The target was the acyl carrier protein from Mycoplasmatota.

Target sequence: MKKLIYDKLRSFTNKSFKDDDDIYSIGIDSLDFVELITDVEEKYKIEITDEELLKVKTVKDVVDLIESKLQK

Starting binder sequence: SEFPDRVVRDQAEKAVREYRRADREFRRRGSLSERNIRTLIEIDEDLTRLIAILREKGLSTRAALRAHREFRAAVLILADRVAKAAQ

The predicted pose of the binder on its target:
Amino acid sequence: MKKLIYDKLRSFTNKSFKDDDDIYSIGIDSLDFVELITDVEEKYKIEITDEELLKVKTVKDVVDLIESKLQK
Amino acid sequence: SEFPDRVVRDQAEKAVREYRRADREFRRRGSLSERNIRTLIEIDEDLTRLIAILREKGLSTRAALRAHREFRAAVLILADRVAKAAQ
């Protein structure tokens, strides 16, 4: 899952980034982010609420949010 | 059949364009003008009305719903960032 999300983020930006980076400091905007989220929601048949999206701060937060919705 | 597809596409493209204009203003100034705020609200209302019209006519809403979901969530995130920057 982490690799897929990193590959998606790389499609929106040429900048390097890592887990602790603020998601909006790496060259993407909230529309890019929501497009990634919508693609994941459709592919894995999950729902991520706007409230959950607002809590995301870092790249790691994105990975953690998506993995929590998939329920290991 | 193609008429609804063009209308949906045009409205979705407008939503992306106006979101990007507001995002550029925020990145440059740390704030949003009332004009950009009103424009984003109007687009949300326009997408809501378009979806209602498509439903009333029994036409597919898939593309319009996706565009609206992406726009609304992106705007909410931008609005939250604007509010936090003003603190």
């Amino acid at each position: 899952m982490k690799k897929l999300i990193y590959d998606k983020l790389r499609s929106f930006t040429n900048k390097s980034f890592k887990d602790d980076d603020d998601i909006y400091s790496i060259g993407i905007d909230s529309l890019d982010f929501v497009e990634l989220i919508t693609d994941v929601e459709e592919k894995y048949k999950i729902e991520i609420t706007d409230e959950e999206l607002l809590k995301v701060k870092t790249v790691k937060d994105v990975v953690d949010l998506i993995e929590s919705k998939l329920q290991k | 059949s193609e008429f609804p597809d063009r209308v949906v596409r045009d409205q979705a493209e407008k939503a992306v364009r106006e979101y990007r204009r507001a995002d550029r203003e925020f990145r440059r100034r740390g704030s949003l003008s009332e004009r950009n705020i009103r424009t984003l609200i109007e687009i949300d209302e326009d997408l809501t009305r378009l979806i209602a019209i498509l439903r009333e006519k029994g036409l597919s809403t898939r593309a319009a719903l996706r565009a609206h979901r992406e726009f609304r969530a992106a705007v909410l995130i931008l609005a939250d960032r604007v509010a936090k920057a003003a603190q």

All structures and binding effects described here were predicted by computation, and none was measured.

## Trial 1: R20Q and R81V

R20Q and R81V were made together in the starting design, and predicted binding worsened sharply. The binder's Arg20, in helix 1, had formed salt bridges with the target's Asp29 and Asp32, while Arg81, in helix 3, had rested against the target's Tyr24. Neither replacement kept a steady contact, so either loss could have contributed.

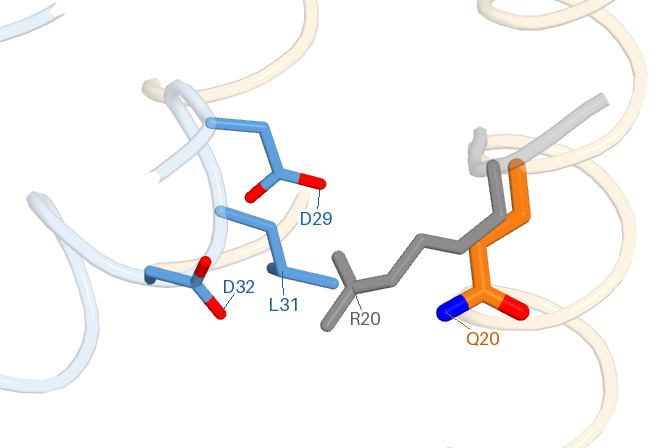
R20Q is shown near the target's Asp29, Leu31 and Asp32, with the old side chain gray, the new one orange and target residues blue. In every panel, a dashed line is a polar contact in that particular model; the description keeps to bonds found in a majority of the models.

## Trial 2: R20T

When R20T alone was introduced into the working design, still the starting sequence, predicted binding declined. Short, neutral threonine lost the salt bridges to the target's Asp29 and Asp32, suggesting that this acidic patch needed a positive partner.

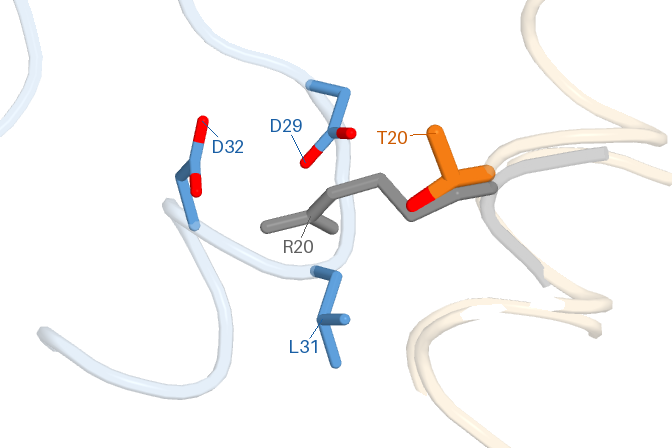
R20T is shown near the target's Asp29, Leu31 and Asp32.

## Trial 3: E70I

E70I rendered the binder more potent at binding in the model. Glu70, in helix 3, had lain against the target's Val34 and Thr38; isoleucine kept those contacts and added Glu35. A hydrophobic side chain probably suited the valine better and removed a negative charge from beside an acidic helix. E70I entered the working design.

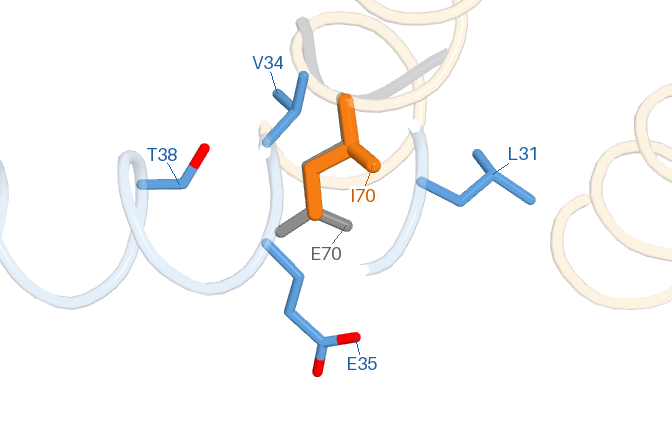
E70I is shown with the target's Leu31, Val34, Glu35 and Thr38.

## Trial 4: R20I and R81Y

It seemed that R20I with R81Y left predicted affinity lower. Tyr81 sat against the target's Tyr24, which Arg81 had by then only grazed, but Ile20 lost the salt bridges to Asp29 and Asp32 and the contact with Leu31. Consistent with trial 2, losing the charge was the likelier cause. Neither mutation was kept.

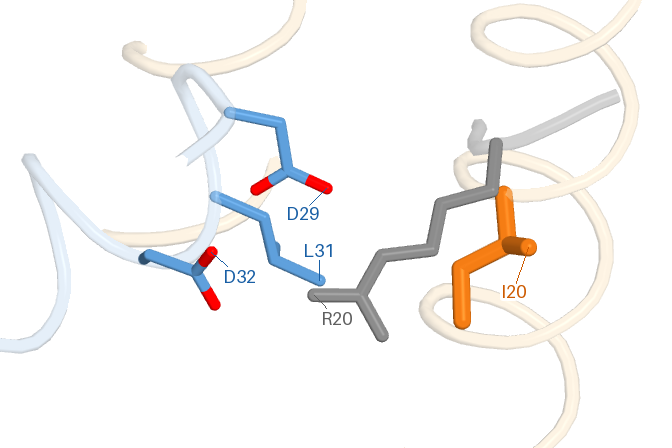
R20I is shown near the target's Asp29, Leu31 and Asp32.

## Trial 5: R27L and I70E

The next pair was R27L and I70E, and modelled binding became much weaker. In helix 1, Leu27 lost arginine's faint contacts with the target's Tyr24 and Ile28. Glu70 still touched Val34, Glu35 and Thr38, but restoring its charge reversed trial 3 and probably explained part of the decline. Both were discarded.

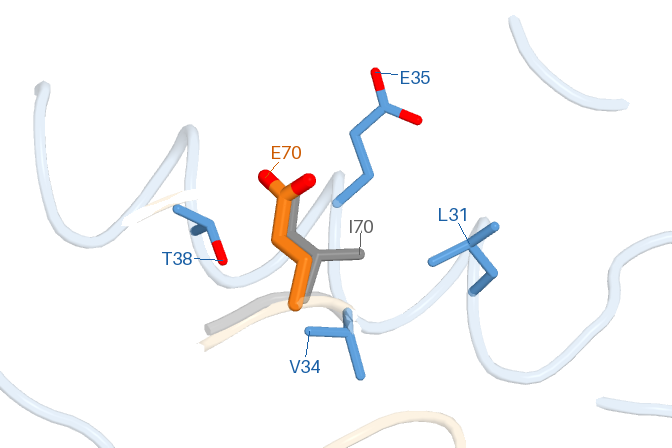
I70E is shown with the target's Leu31, Val34, Glu35 and Thr38.

## Trial 6: R27Y and R66D

When R27Y and R66D were introduced, predicted binding fell steeply. Arg66, in helix 3, had lain against the target's Thr38 and formed salt bridges with Asp39 and Glu42. Aspartate lost these contacts and was probably repelled. Tyr27 found no steady partner, and the binder's Ile70 lost Glu35 and Thr38. The pair was dropped.

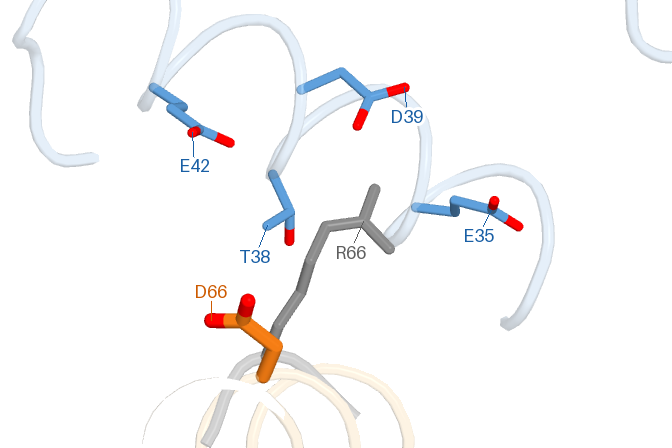
R66D is shown near the target's Glu35, Thr38, Asp39 and Glu42.

## Trial 7: I70L and I77K

I70L with I77K rendered the binder far less potent in the prediction, and neither was kept. Ile77, in helix 3, had nestled against the target's Tyr24, Ser30 and Phe33. A charged lysine may have suited that largely nonpolar patch poorly, but the complex could not be modelled reliably, leaving the new contacts at both positions unknown.

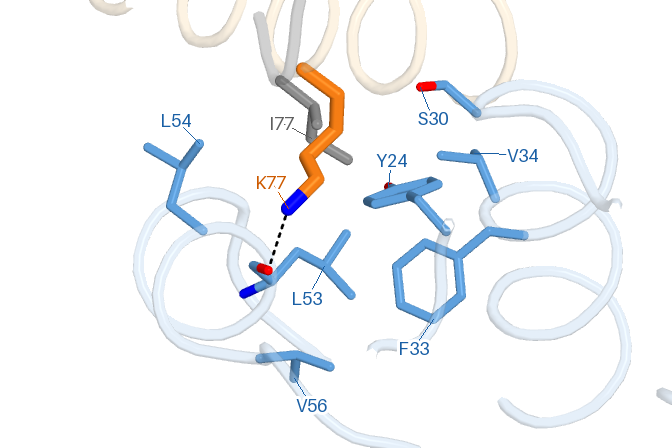
I77K is shown near the target's Tyr24, Ser30, Phe33, Val34, Leu53, Leu54 and Val56.

## Trial 8: R29T

R29T appeared to leave predicted affinity about where it was. The binder's position 29, in helix 1, made no lasting target contact as arginine or threonine, so its charge apparently mattered little. Arg29 stayed.

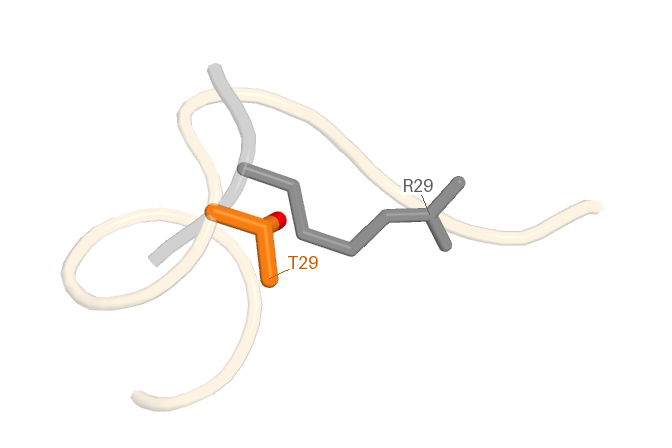
R29T is shown, with no target residue close enough to draw.

## Trial 9: R66L

The next mutation was R66L, and computed binding worsened. Leucine touched the target's Glu42 but gave up Thr38 and the salt bridges to Asp39 and Glu42. New contacts from the binder's Tyr19 and Arg27 did not compensate, suggesting that position 66 needed its positive charge. Arg66 was retained.

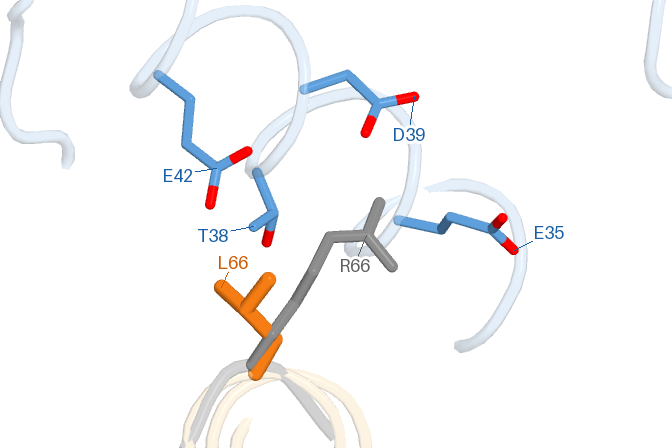
R66L is shown near the target's Glu35, Thr38, Asp39 and Glu42.

## Trial 10: Y19F

When Y19F was introduced, predicted binding improved. Tyr19, in helix 1, had hydrogen-bonded to the target's Ser30 and touched Leu31. Phenylalanine gave up that bond and lay against Asp29 and Leu31. The binder's Arg27 also gained hydrogen bonds to the backbone of Tyr24 and Ile28, and Ile70 took up contact with Leu31 as Arg20 lost it. Removing the hydroxyl may have let the interface settle more closely. Y19F was carried forward.

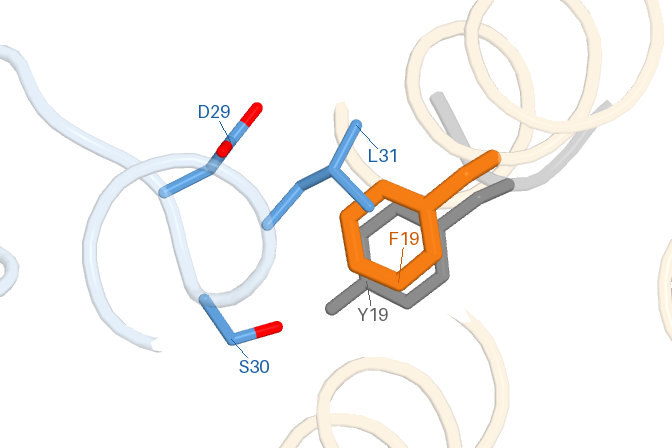
Y19F is shown with the target's Asp29, Ser30 and Leu31.

## Trial 11: D80T

D80T rendered the binder neither clearly more nor less potent in the model. Both side chains, in helix 3, touched the target's Leu54, a contact that apparently did not depend on charge. Asp80 stayed.

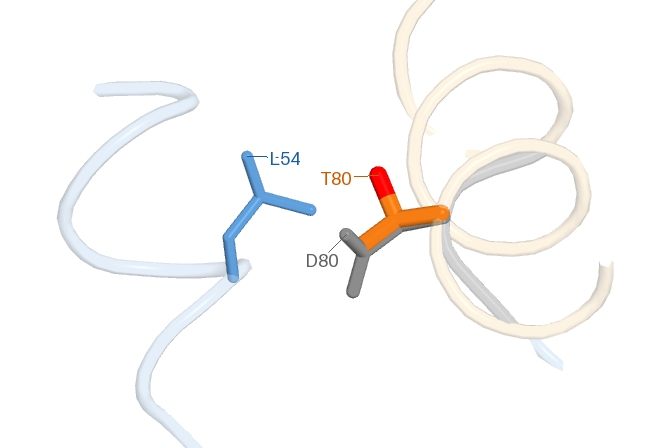
D80T is shown with the target's Leu54.

## Trial 12: I70R and L78I

It seemed that I70R with L78I left predicted affinity far lower. Arg70 gained a salt bridge to the target's Glu35 but lost Thr38, while position 78, also in helix 3, only brushed Ser30 with either side chain. The binder's Phe19 lost Asp29, and Arg27 lost its bond to Tyr24. Whichever mutation was responsible, a new salt bridge was no guarantee of improvement. Both were discarded.

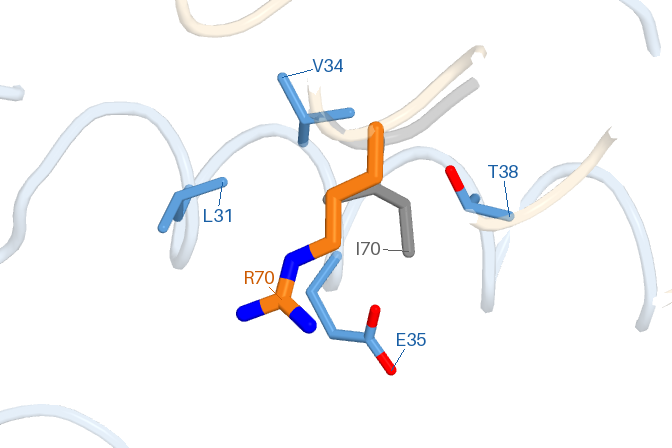
I70R is shown with the target's Leu31, Val34, Glu35 and Thr38.

## Trial 13: R20K and A74G

R20K and A74G came next, and predicted binding improved. Lys20 preserved the salt bridges to the target's Asp29 and Asp32. Gly74, in helix 3, kept the backbone hydrogen bond to Ser30 but lost alanine's packing against Ser30 and Leu31. These contacts did not explain the gain, and neither mutation could be credited alone. Both joined the working design.

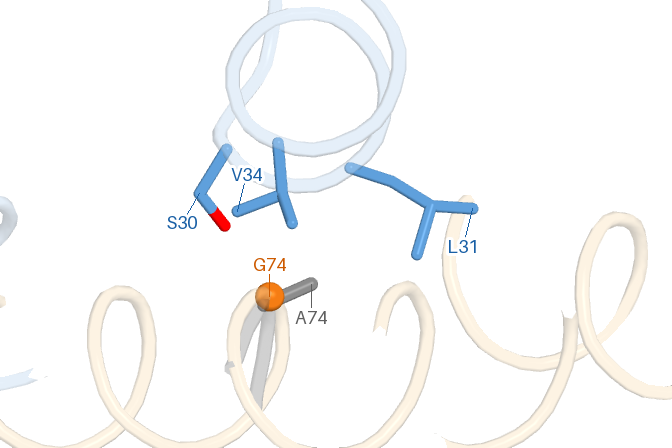
A74G is shown with the target's Ser30, Leu31 and Val34.

## Trial 14: R27N and I77L

When R27N and I77L were introduced, predicted binding held roughly steady. Asn27 lost arginine's hydrogen bonds to the target's backbone at Tyr24 and Ile28. Leu77 kept Ser30 and Phe33 and traded Tyr24 for Leu53 and Leu54. The effects may have cancelled, or both may have been small. Neither was adopted.

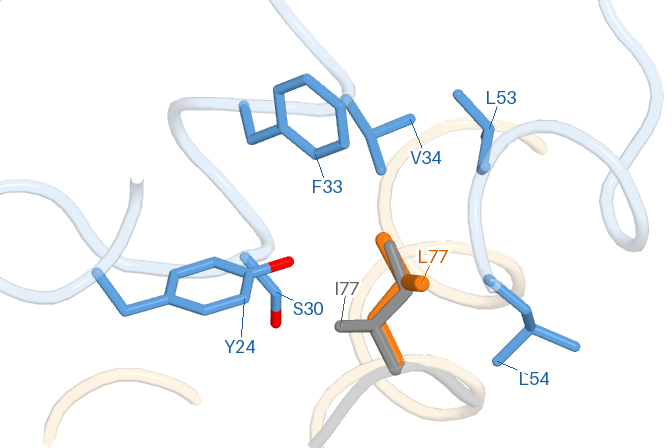
I77L is shown with the target's Tyr24, Ser30, Phe33, Val34, Leu53 and Leu54.

## Trial 15: F19Y and I77M

F19Y with I77M rendered the binder much less potent in the model. Tyr19 hydrogen-bonded to the backbone of the target's Ser30, but restoring it reversed trial 10. Met77 kept Phe33 and reached Leu53 while losing Tyr24 and Ser30, and the binder's Gly74 lost its bond to Ser30. Both mutations may have disturbed the fit around that serine, and neither was kept.

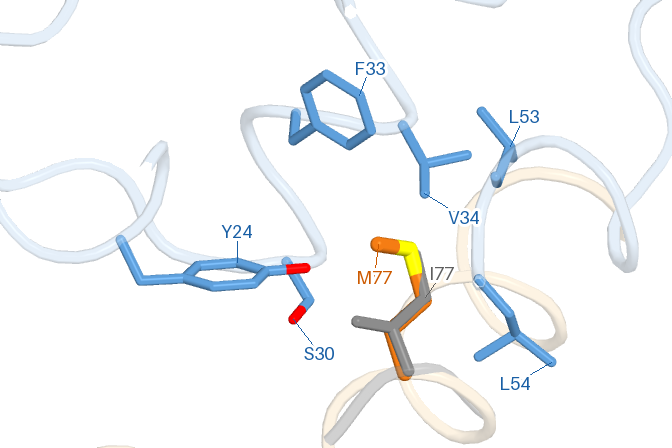
I77M is shown with the target's Tyr24, Ser30, Phe33, Val34, Leu53 and Leu54.

## Trial 16: R69E and I70Y

R69E with I70Y appeared to leave predicted affinity far lower. Arg69, in helix 3, had formed a salt bridge with the target's Glu41 and hydrogen bonds to Thr38 and the Ile48 backbone. Glutamate lost them all and probably met repulsion. Tyr70 lost Leu31, and the binder's Arg66 lost Thr38 and Asp39. The two effects could not be separated, and the pair was dropped.

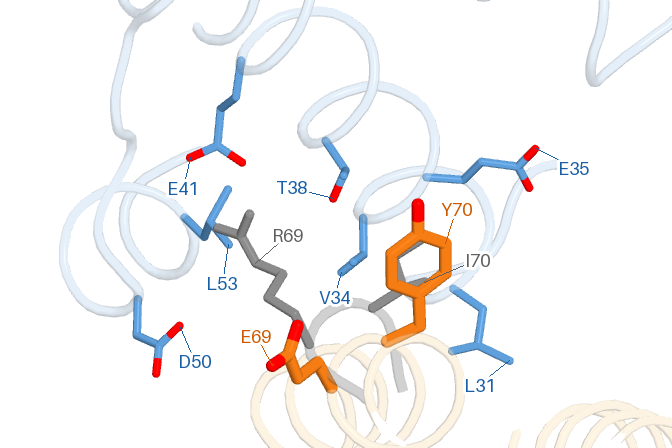
R69E and I70Y are shown near the target's Leu31, Val34, Glu35, Thr38, Glu41, Asp50 and Leu53.

## The resulting design

The best design came from trial 13 and carried Y19F, R20K, E70I and A74G. It was predicted to bind far better than the start, with a confidently modelled interface.

Its sequence: SEFPDRVVRDQAEKAVREFKRADREFRRRGSLSERNIRTLIEIDEDLTRLIAILREKGLSTRAALRAHRIFRAGVLILADRVAKAAQ

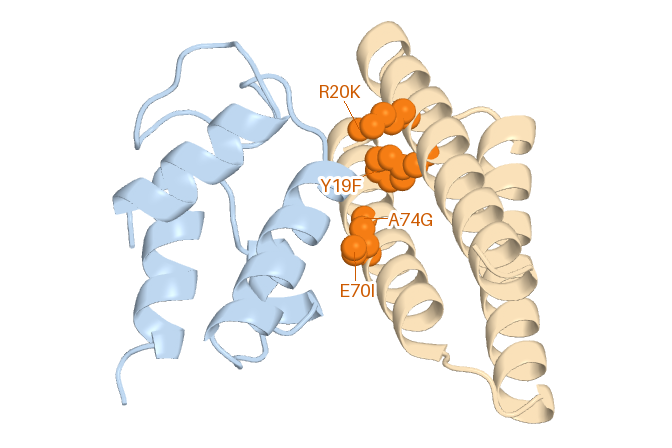
The whole final complex is shown with the target pale blue, the binder pale orange and side chains that differ from the start as orange spheres.

## What this target wants

The predictions favored positive side chains on binder helices 1 and 3 facing the target's acidic patches: lysine or arginine at 20 for Asp29 and Asp32, arginine at 66 for Asp39 and Glu42, and, on weaker evidence, arginine at 69 for Glu41.

Between these charges they favored nonpolar side chains: phenylalanine at 19 against Leu31, isoleucine at 70 along Leu31, Val34, Glu35 and Thr38, and isoleucine or perhaps leucine at 77 against Phe33. Glycine suited position 74 beside Ser30, though it was tested only with R20K. Binder positions 29 and 80 tolerated threonine.

The predictions argued against removing the positive charge at 20 or 66, and against glutamate at 70 or tyrosine at 19. Acidic residues at 66 or 69, arginine or tyrosine at 70, and lysine or methionine at 77 also looked best avoided, although each was tried only alongside another mutation.